The nanobody covered a patch of the Nitrospinota UPF0102 protein NITGR_810014 made up of one face of a helix, the loop and strand that follow it, a second loop and the C-terminal tail.

Target sequence: MTEERRKFGREGEAAAVRHLKKQGYRILETNFRSSAGEIDIIGEHNRSLVFIEVKTRADLEKGHPAEALTPRKQRKIGQVANQFLAQYKAGDRTCRFDVVAITGDPQNPKDWKIEVIQDAFRL

Starting nanobody: EVQLVESGGGLVQPGGSLRLSCTASGMTVSRRPVGWYRQAPGNQRELAATINSDGEIFYADSVKGRFTISRDKNTVYLQMNSLKPEDTAVYYCHLVVWDNGRKARTYWGQGTQVTVSS

Here is the predicted structure of the unmutated complex.
Amino acid sequence: MTEERRKFGREGEAAAVRHLKKQGYRILETNFRSSAGEIDIIGEHNRSLVFIEVKTRADLEKGHPAEALTPRKQRKIGQVANQFLAQYKAGDRTCRFDVVAITGDPQNPKDWKIEVIQDAFRL
Amino acid sequence: EVQLVESGGGLVQPGGSLRLSCTASGMTVSRRPVGWYRQAPGNQRELAATINSDGEIFYADSVKGRFTISRDKNTVYLQMNSLKPEDTAVYYCHLVVWDNGRKARTYWGQGTQVTVSS
């Protein structure tokens, strides 16, 4: 993986945060890590606790189109979500899993197309 | 109503063993995310071990090789071997139930004290 692609991923996550804020999300955590893995963004939207994955063009270029929404990835996100609920003693919560898809030239962030896919999957 | 009741804590010397149990009344734990968290005085509650809904197990690095988590229909267990003073904490059982994939219901036990000292 080139440094350009790592930078694209970092800049994509930052762009996703800015876009989500404009869409009415409140951001609680970024890059939440647990023993089961990580979640890119955790926020609140319309009174739901939202677990959010950011997908960029670099992820698709690795030849893993199914891994963006694979059942294995969904289970991993769910495992990390459960540990988040435990760590923050969140109690009973309405929850949602969203995906932010970003496409575009890594060297031209202003031209990136950002799509929020709400309720992308359920556990 | 779902209730989680822990048992098996106590005072033990370094190098000793304890077996914790957490029994869920009102539901099963065999296909649900369950586990053990612990909290020492003045610290945040931290993961010790969990089993997810598909049976995958996770351990905190500090307990790997010494602790073993397992479960049956309505009870989750934590076998703790080679105990160290730093394992001293209140151990809490944790269960998450997802309704229709949208509502997470979180349950905690009342905790059981484990004290490891000479």

Residues are numbered sequentially along each chain, not by an antibody scheme. At the start, the binder's CDR2 sat by target Gln79, its framework rested on target Ala86, and its CDR3 ran along target Gly91 to Cys95. All structures and outcomes here were computed, and none was measured in an experiment. Each variant was made from, and compared with, the best design so far, called the parent; every swap was in the binder.

The first variant combined p.Val96Pro and p.Asn100Ser in CDR3. Val96 had rested against target Asn82, while Asn100 only grazed target Arg122. The modelled interface was essentially unchanged, and the parent was kept. Both new residues made the same contacts as the old ones. Binder Trp98 gained target Ala81, while binder Pro33 and Thr106 each lost a contact, so small gains and losses may have cancelled.

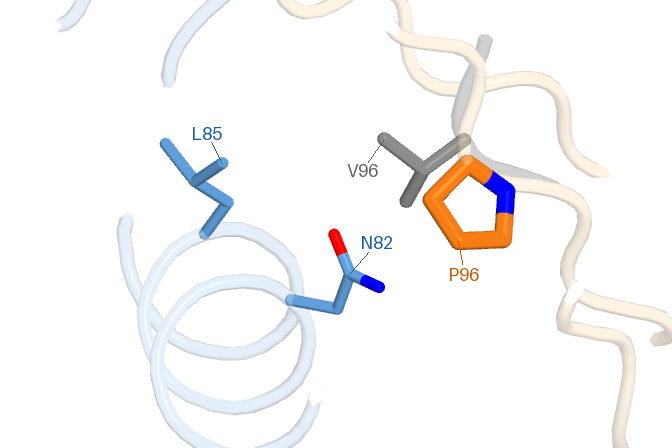
The p.Val96Pro swap beside target Asn82 and Leu85, with the old side chain gray, the new one orange and target residues blue. Throughout, dashed lines are the polar contacts of just the one model drawn; a bond that most other predictions lack is treated as absent in the text.

Next came p.Phe58Trp in CDR2, with p.Gly101Ser and p.Lys103Pro in CDR3. Phe58 had packed against target Ser35, Ala36 and Gln79; the other two lightly brushed the target strand, Gly101 also the tail. This variant was expected to be a much weaker binder. It could not be placed reliably on the target. Losing a glycine and adding a proline may have restricted CDR3, but no contacts were available to confirm that.

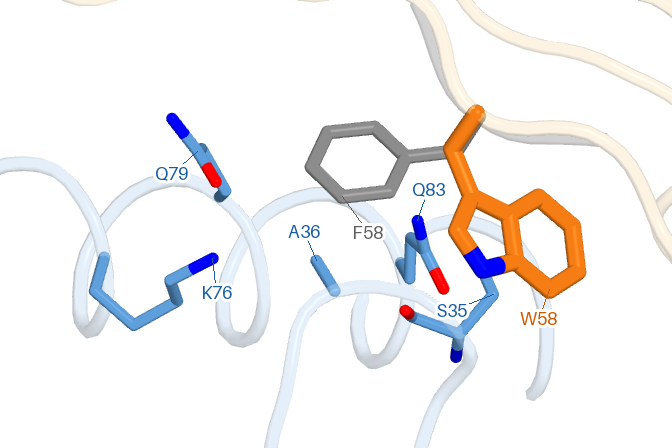
The p.Phe58Trp swap, overlaid on the parent's pose, near target Ser35, Ala36 and Gln79.

Another variant joined p.Glu56His and p.Phe58His in CDR2 to p.Trp98Phe in CDR3. Glu56 had hydrogen-bonded to target Gln79, which Phe58 also touched. Trp98 had hydrogen-bonded to target Asn82 and nestled against target Leu85, Cys95, Phe97 and Leu123. The modelled interface deteriorated sharply, leaving no dependable pose. Shrinking two aromatic side chains plausibly cost too much packing, although no single swap could be blamed.

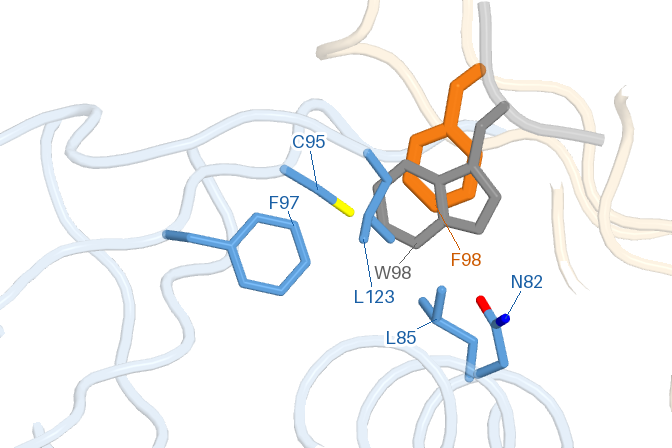
The p.Trp98Phe swap among target Asn82, Leu85, Cys95, Phe97 and Leu123.

The pair p.Asn52Ser and p.Ala104Gly altered a CDR2 residue lying against target Gln79 and a CDR3 residue whose backbone bonded to that of target Arg93. A far weaker binder was predicted. Yet both contacts survived, and binder Thr106 gained target Leu85, so the contacts did not explain the result. Glycine may have made the paired stretch of CDR3 too flexible.

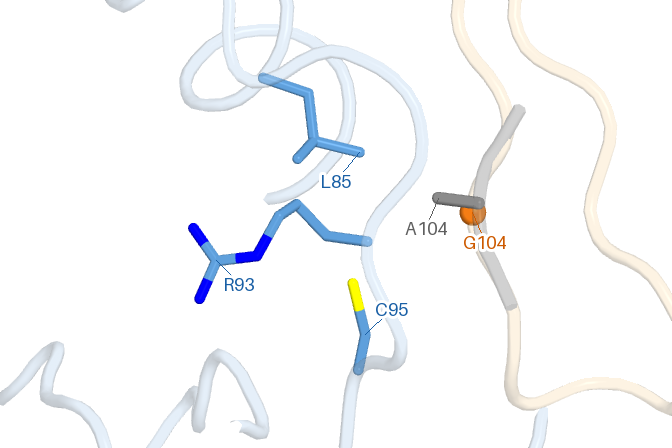
The p.Ala104Gly swap next to target Leu85, Arg93 and Cys95.

Adjacent tyrosines entered CDR3 through p.Gly101Tyr and p.Arg102Tyr. Gly101 had made only glancing contact. Arg102 had paired its backbone with target Cys95, formed a salt bridge with target Asp119 and lain against the like-charged target Arg122. The modelled interface deteriorated greatly. Tyr101 found no steady partner, while Tyr102 kept the backbone bond and hydrogen-bonded to both charged residues. Those neutral bonds may have been a poor trade for the salt bridge, or the loop may have needed its glycine.

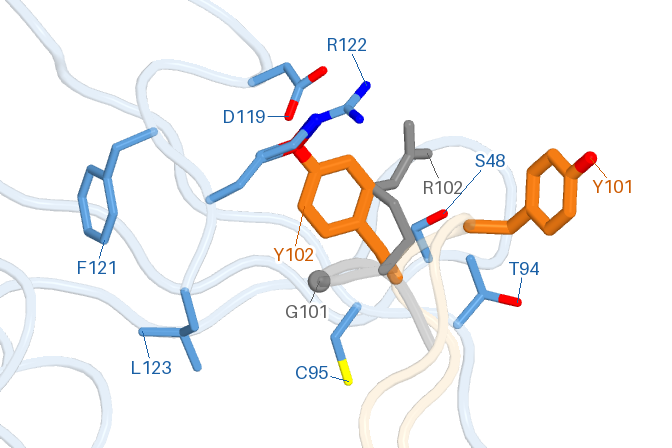
The p.Arg102Tyr and p.Gly101Tyr swaps near target Cys95, Asp119 and Arg122.

The following variant carried p.Trp98Phe and p.Arg102Asn, changing the residue in the target's hydrophobic patch and the one bridging to target Asp119. It was expected to bind much more weakly. Phe98 still touched target Cys95, Phe97 and Leu123 but no longer Leu85 and, having no ring NH, lost the bond to target Asn82. Asn102 kept the backbone pairing without the salt bridge. Either set of losses could have been responsible.

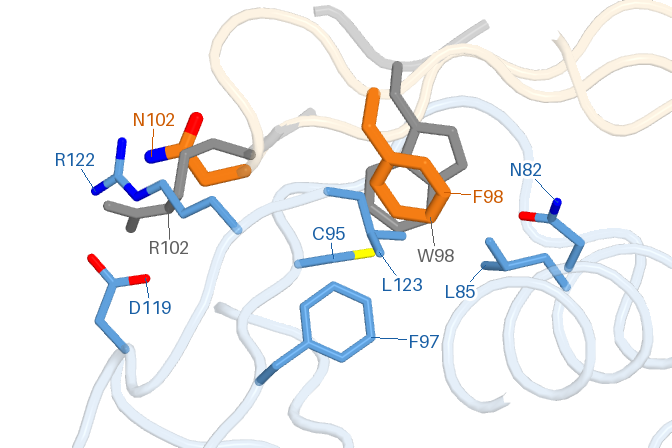
The p.Trp98Phe and p.Arg102Asn swaps with target Asn82, Leu85, Phe97 and Asp119.

In CDR2, p.Thr50Gln was then tried together with the CDR3 swaps p.Trp98Phe and p.Arg102Lys. Thr50 had scarcely reached target Gln83, whereas Trp98 and Arg102 had bonded to target Asn82 and Asp119, respectively. The modelled interface deteriorated severely, and no reliable placement emerged. Keeping a positive charge at binder position 102 was therefore not enough in this combination. Suspicion grew around the missing tryptophan, though that swap was not isolated.

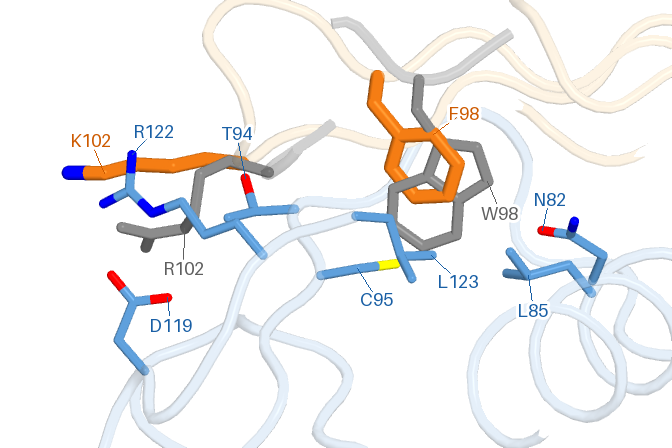
The p.Trp98Phe and p.Arg102Lys swaps with target Asn82, Cys95, Asp119 and Arg122.

The swaps p.Lys103Gly, p.Ala104Thr and p.Thr106Ser all fell where CDR3 followed the target strand. Lys103 had skimmed target Asp92 to Thr94, Ala104 had paired with target Arg93, and Thr106 had hydrogen-bonded to target Gly91 and Asp92. The prediction was for a much weaker binder, with no trustworthy pose. Changing the backbone preferences of these close neighbours together may have upset the pairing.

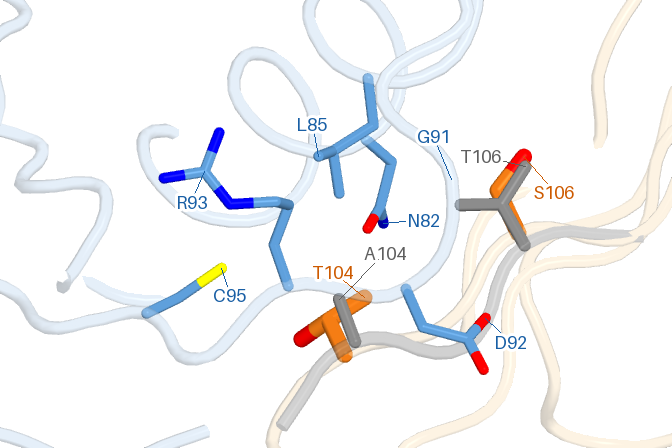
The p.Ala104Thr and p.Thr106Ser swaps, overlaid on the parent's pose, along target Gly91, Asp92 and Arg93.

A further variant revisited p.Phe58Trp, now with p.Lys103Ser and p.Arg105Lys in CDR3. Phe58 had lain on target Ser35, Ala36 and Gln79; Lys103 had grazed target Asp92, and Arg105 had leaned on it. The modelled interface deteriorated. Trp58 nevertheless added contact with target Lys76 and a hydrogen bond to target Gln79, Ser103 stayed peripheral, and Lys105 kept its partner. These contacts offered no clear reason for the decline.

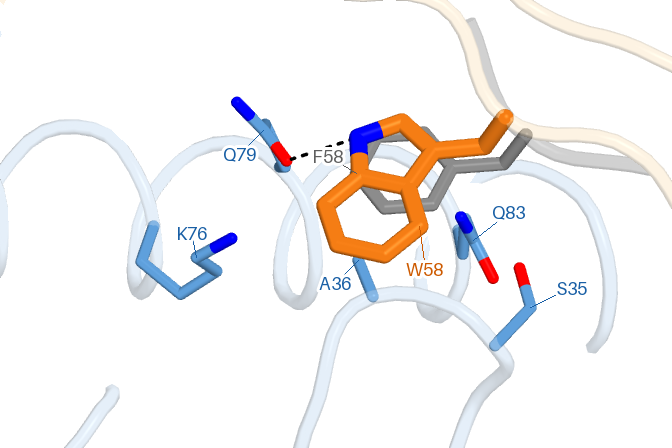
The p.Phe58Trp swap against target Ser35, Ala36, Lys76 and Gln79.

Each CDR received a change with p.Pro33Leu, p.Glu56Tyr and p.Trp98Glu. Pro33 had touched target Asn82, Glu56 had bonded to target Gln79, and Trp98 had covered the hydrophobic patch. This design was expected to be a far weaker binder, and its position on the target was uncertain. A carboxylate would probably suit those leucine and phenylalanine neighbours poorly, though the other swaps may have contributed.

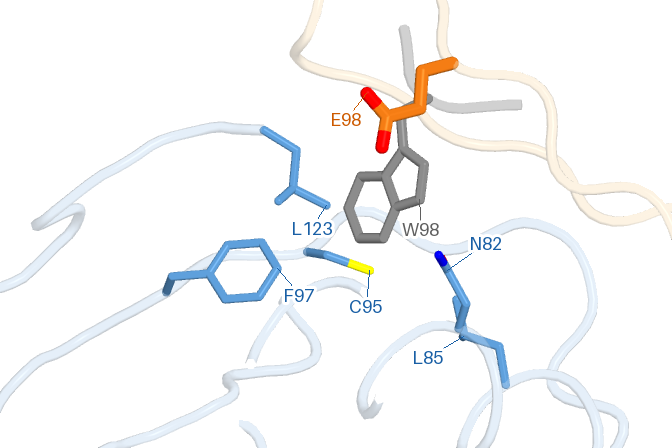
The p.Trp98Glu swap, overlaid on the parent's pose, facing target Leu85, Phe97 and Leu123.

With the starting design still the parent, p.Val96Ile and p.Thr106Asn were made in CDR3. Val96 had touched target Asn82, and Thr106 had engaged target Gly91 and Asp92. The modelled interface improved, and this variant became the parent. Ile96 now reached target Leu85 as well, while Asn106 retained just the hydrogen bond to the backbone of target Gly91. Isoleucine's extra carbon plausibly extended the hydrophobic packing on the helix, but the credit belonged to the pair.

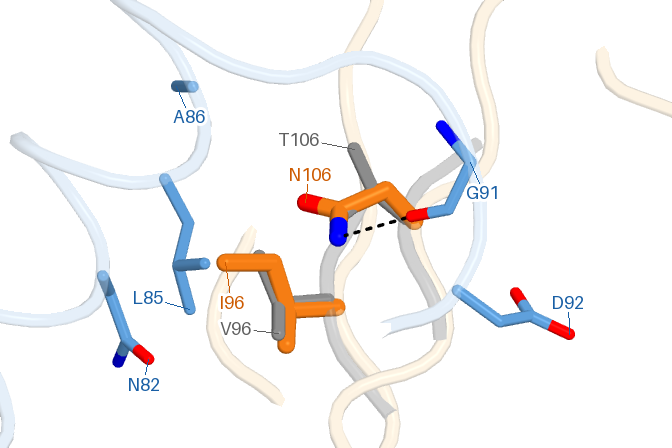
The p.Thr106Asn and p.Val96Ile swaps near target Asn82, Leu85 and Gly91.

Onto that parent went p.Asp54Tyr in CDR2 and p.Ile96Met and p.Arg102Tyr in CDR3. Asp54 and Arg102 had formed salt bridges with target Arg75 and Asp119, respectively, and Ile96 had lain against target Asn82 and Leu85. The result was expected to be a weaker binder. Met96 held the same contacts, Tyr54 merely rested on target Arg75, and Tyr102 touched target Thr94 while keeping its backbone bond. Losing both charge pairs was a possible cause.

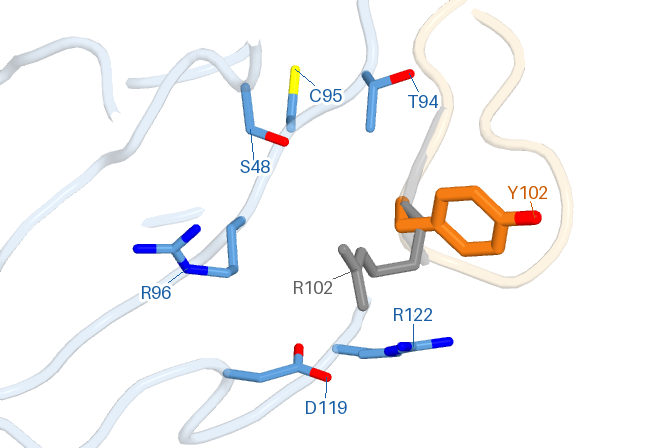
The p.Arg102Tyr swap near target Thr94, Cys95, Asp119 and Arg122.

The next combination was p.Asn52Tyr in CDR2 with p.Asn100Leu and p.Arg105Thr in CDR3. Asn52 had touched target Gln79, Asn100 had brushed target Arg122, and in this parent Arg105 had formed a salt bridge with target Asp92. A large deterioration of the modelled interface followed. Tyr52 kept its contact and the Leu100 backbone bonded to target Arg122, but Thr105 lost the salt bridge and binder Phe58 lost target Gln79. The missing charge, or crowding by the tyrosine, may have been to blame.

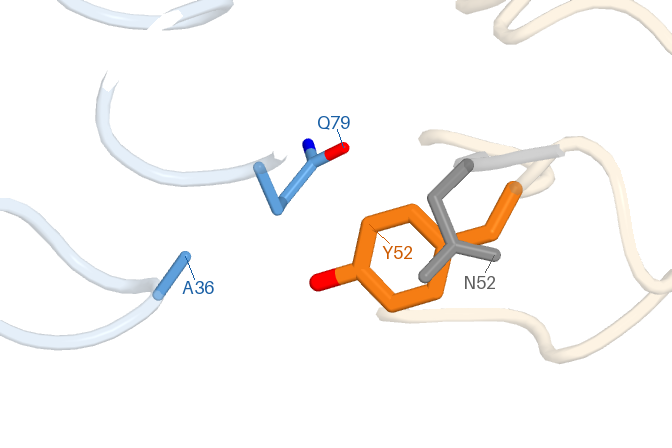
The p.Asn52Tyr swap beside target Ala36 and Gln79.

Another variant brought together p.Pro33Asn in CDR1 and p.Asp99Ser and p.Lys103Thr in CDR3. Pro33 had rested on target Asn82, Asp99 had lacked a steady partner, and Lys103 had lain against target Asp92. It was expected to be a stronger binder and took over as the parent. Asn33 hardly reached the target, Ser99 stayed free, and Thr103 kept the old contact. Elsewhere, binder Glu56 regained its bond to target Gln79, the side chain of binder Asn106 switched from the backbone of target Gly91 to that of Leu85 and Tyr88, and binder Asp54 lost its salt bridge. The benefit therefore seemed indirect, perhaps from a resettling of the loops.

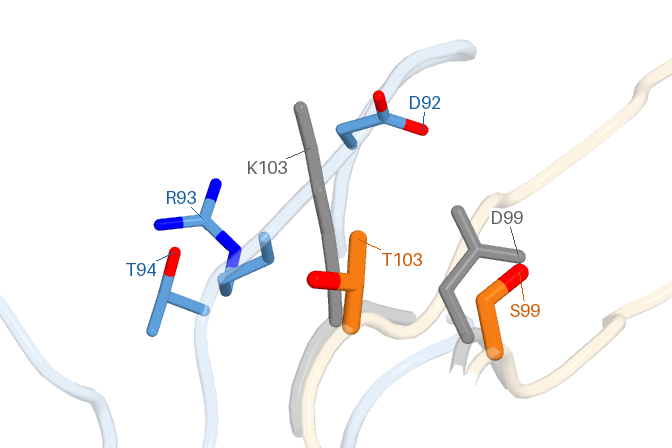
The p.Lys103Thr and p.Asp99Ser swaps with target Asp92, Arg93 and Thr94.

That parent received p.Phe58Leu in CDR2 and p.Arg102Asn and p.Asn106Leu in CDR3. Phe58 had touched target Ser35, Ala36 and Gln79, Arg102 had met target Cys95 and Arg122, and Asn106 had hydrogen-bonded to the backbone of target Leu85, Tyr88, Lys89 and Gly91. The modelled interface deteriorated steeply. Asn102 kept both partners, but Leu58 lost target Gln79 and binder Trp108 lost target Tyr88 and Lys89. Leu106 lay against target Leu85 and made a backbone bond to target Asp92. Its side chain could not donate hydrogen bonds, which probably contributed.

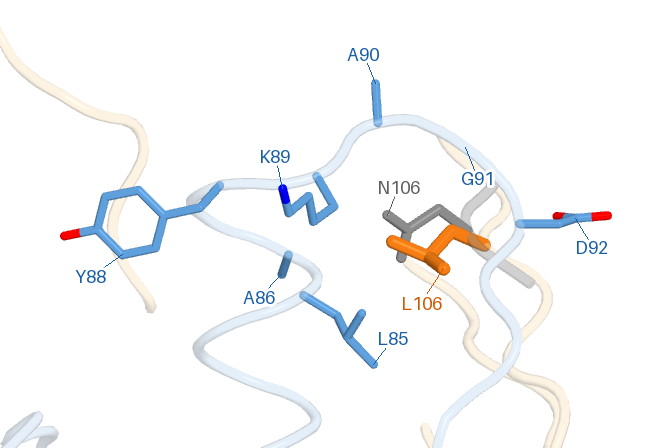
The p.Asn106Leu swap by target Leu85, Tyr88, Lys89 and Gly91.

The best design overall carried p.Pro33Asn, p.Val96Ile, p.Asp99Ser, p.Lys103Thr and p.Thr106Asn. It was expected to be a much stronger binder than the starting nanobody, and its interface was predicted with confidence.

Final nanobody: EVQLVESGGGLVQPGGSLRLSCTASGMTVSRRNVGWYRQAPGNQRELAATINSDGEIFYADSVKGRFTISRDKNTVYLQMNSLKPEDTAVYYCHLIVWSNGRTARNYWGQGTQVTVSS

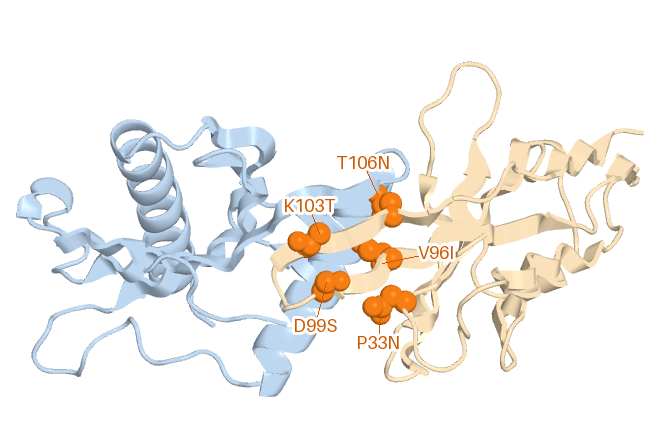
The whole final complex, with the target pale blue, the binder pale orange and side chains that differ from the start as orange spheres.

Since swaps always came in groups, preferences at single positions remained inferences. The predictions favored a binder with tryptophan at 98, large enough to cover target Leu85, Cys95, Phe97 and Leu123 while bonding to Asn82. They favored isoleucine at 96 against the helix, together with asparagine at 106, whose amide could bond to the target backbone where that helix ended. Binder Arg102 and Ala104 supplied backbone pairing with the target strand, and binder Arg105 offered a positive charge to target Asp92. Around this core, binder Asn52, Glu56 and Phe58 met target Gln79, while the rings of binder Tyr37, His94 and Trp108, never varied, covered target Ala86.

The predictions went against every variant that replaced binder Trp98, Phe58, Asn52, Gly101 or Arg102, although the best design no longer showed the Arg102 salt bridge. They also disfavored variants with glycine or proline in the strand-pairing stretch of CDR3, or leucine at 106. Larger aromatic replacements never came with a gain, even when they added contacts. What the predictions favored was modest change around an intact tryptophan and undisturbed backbone pairing.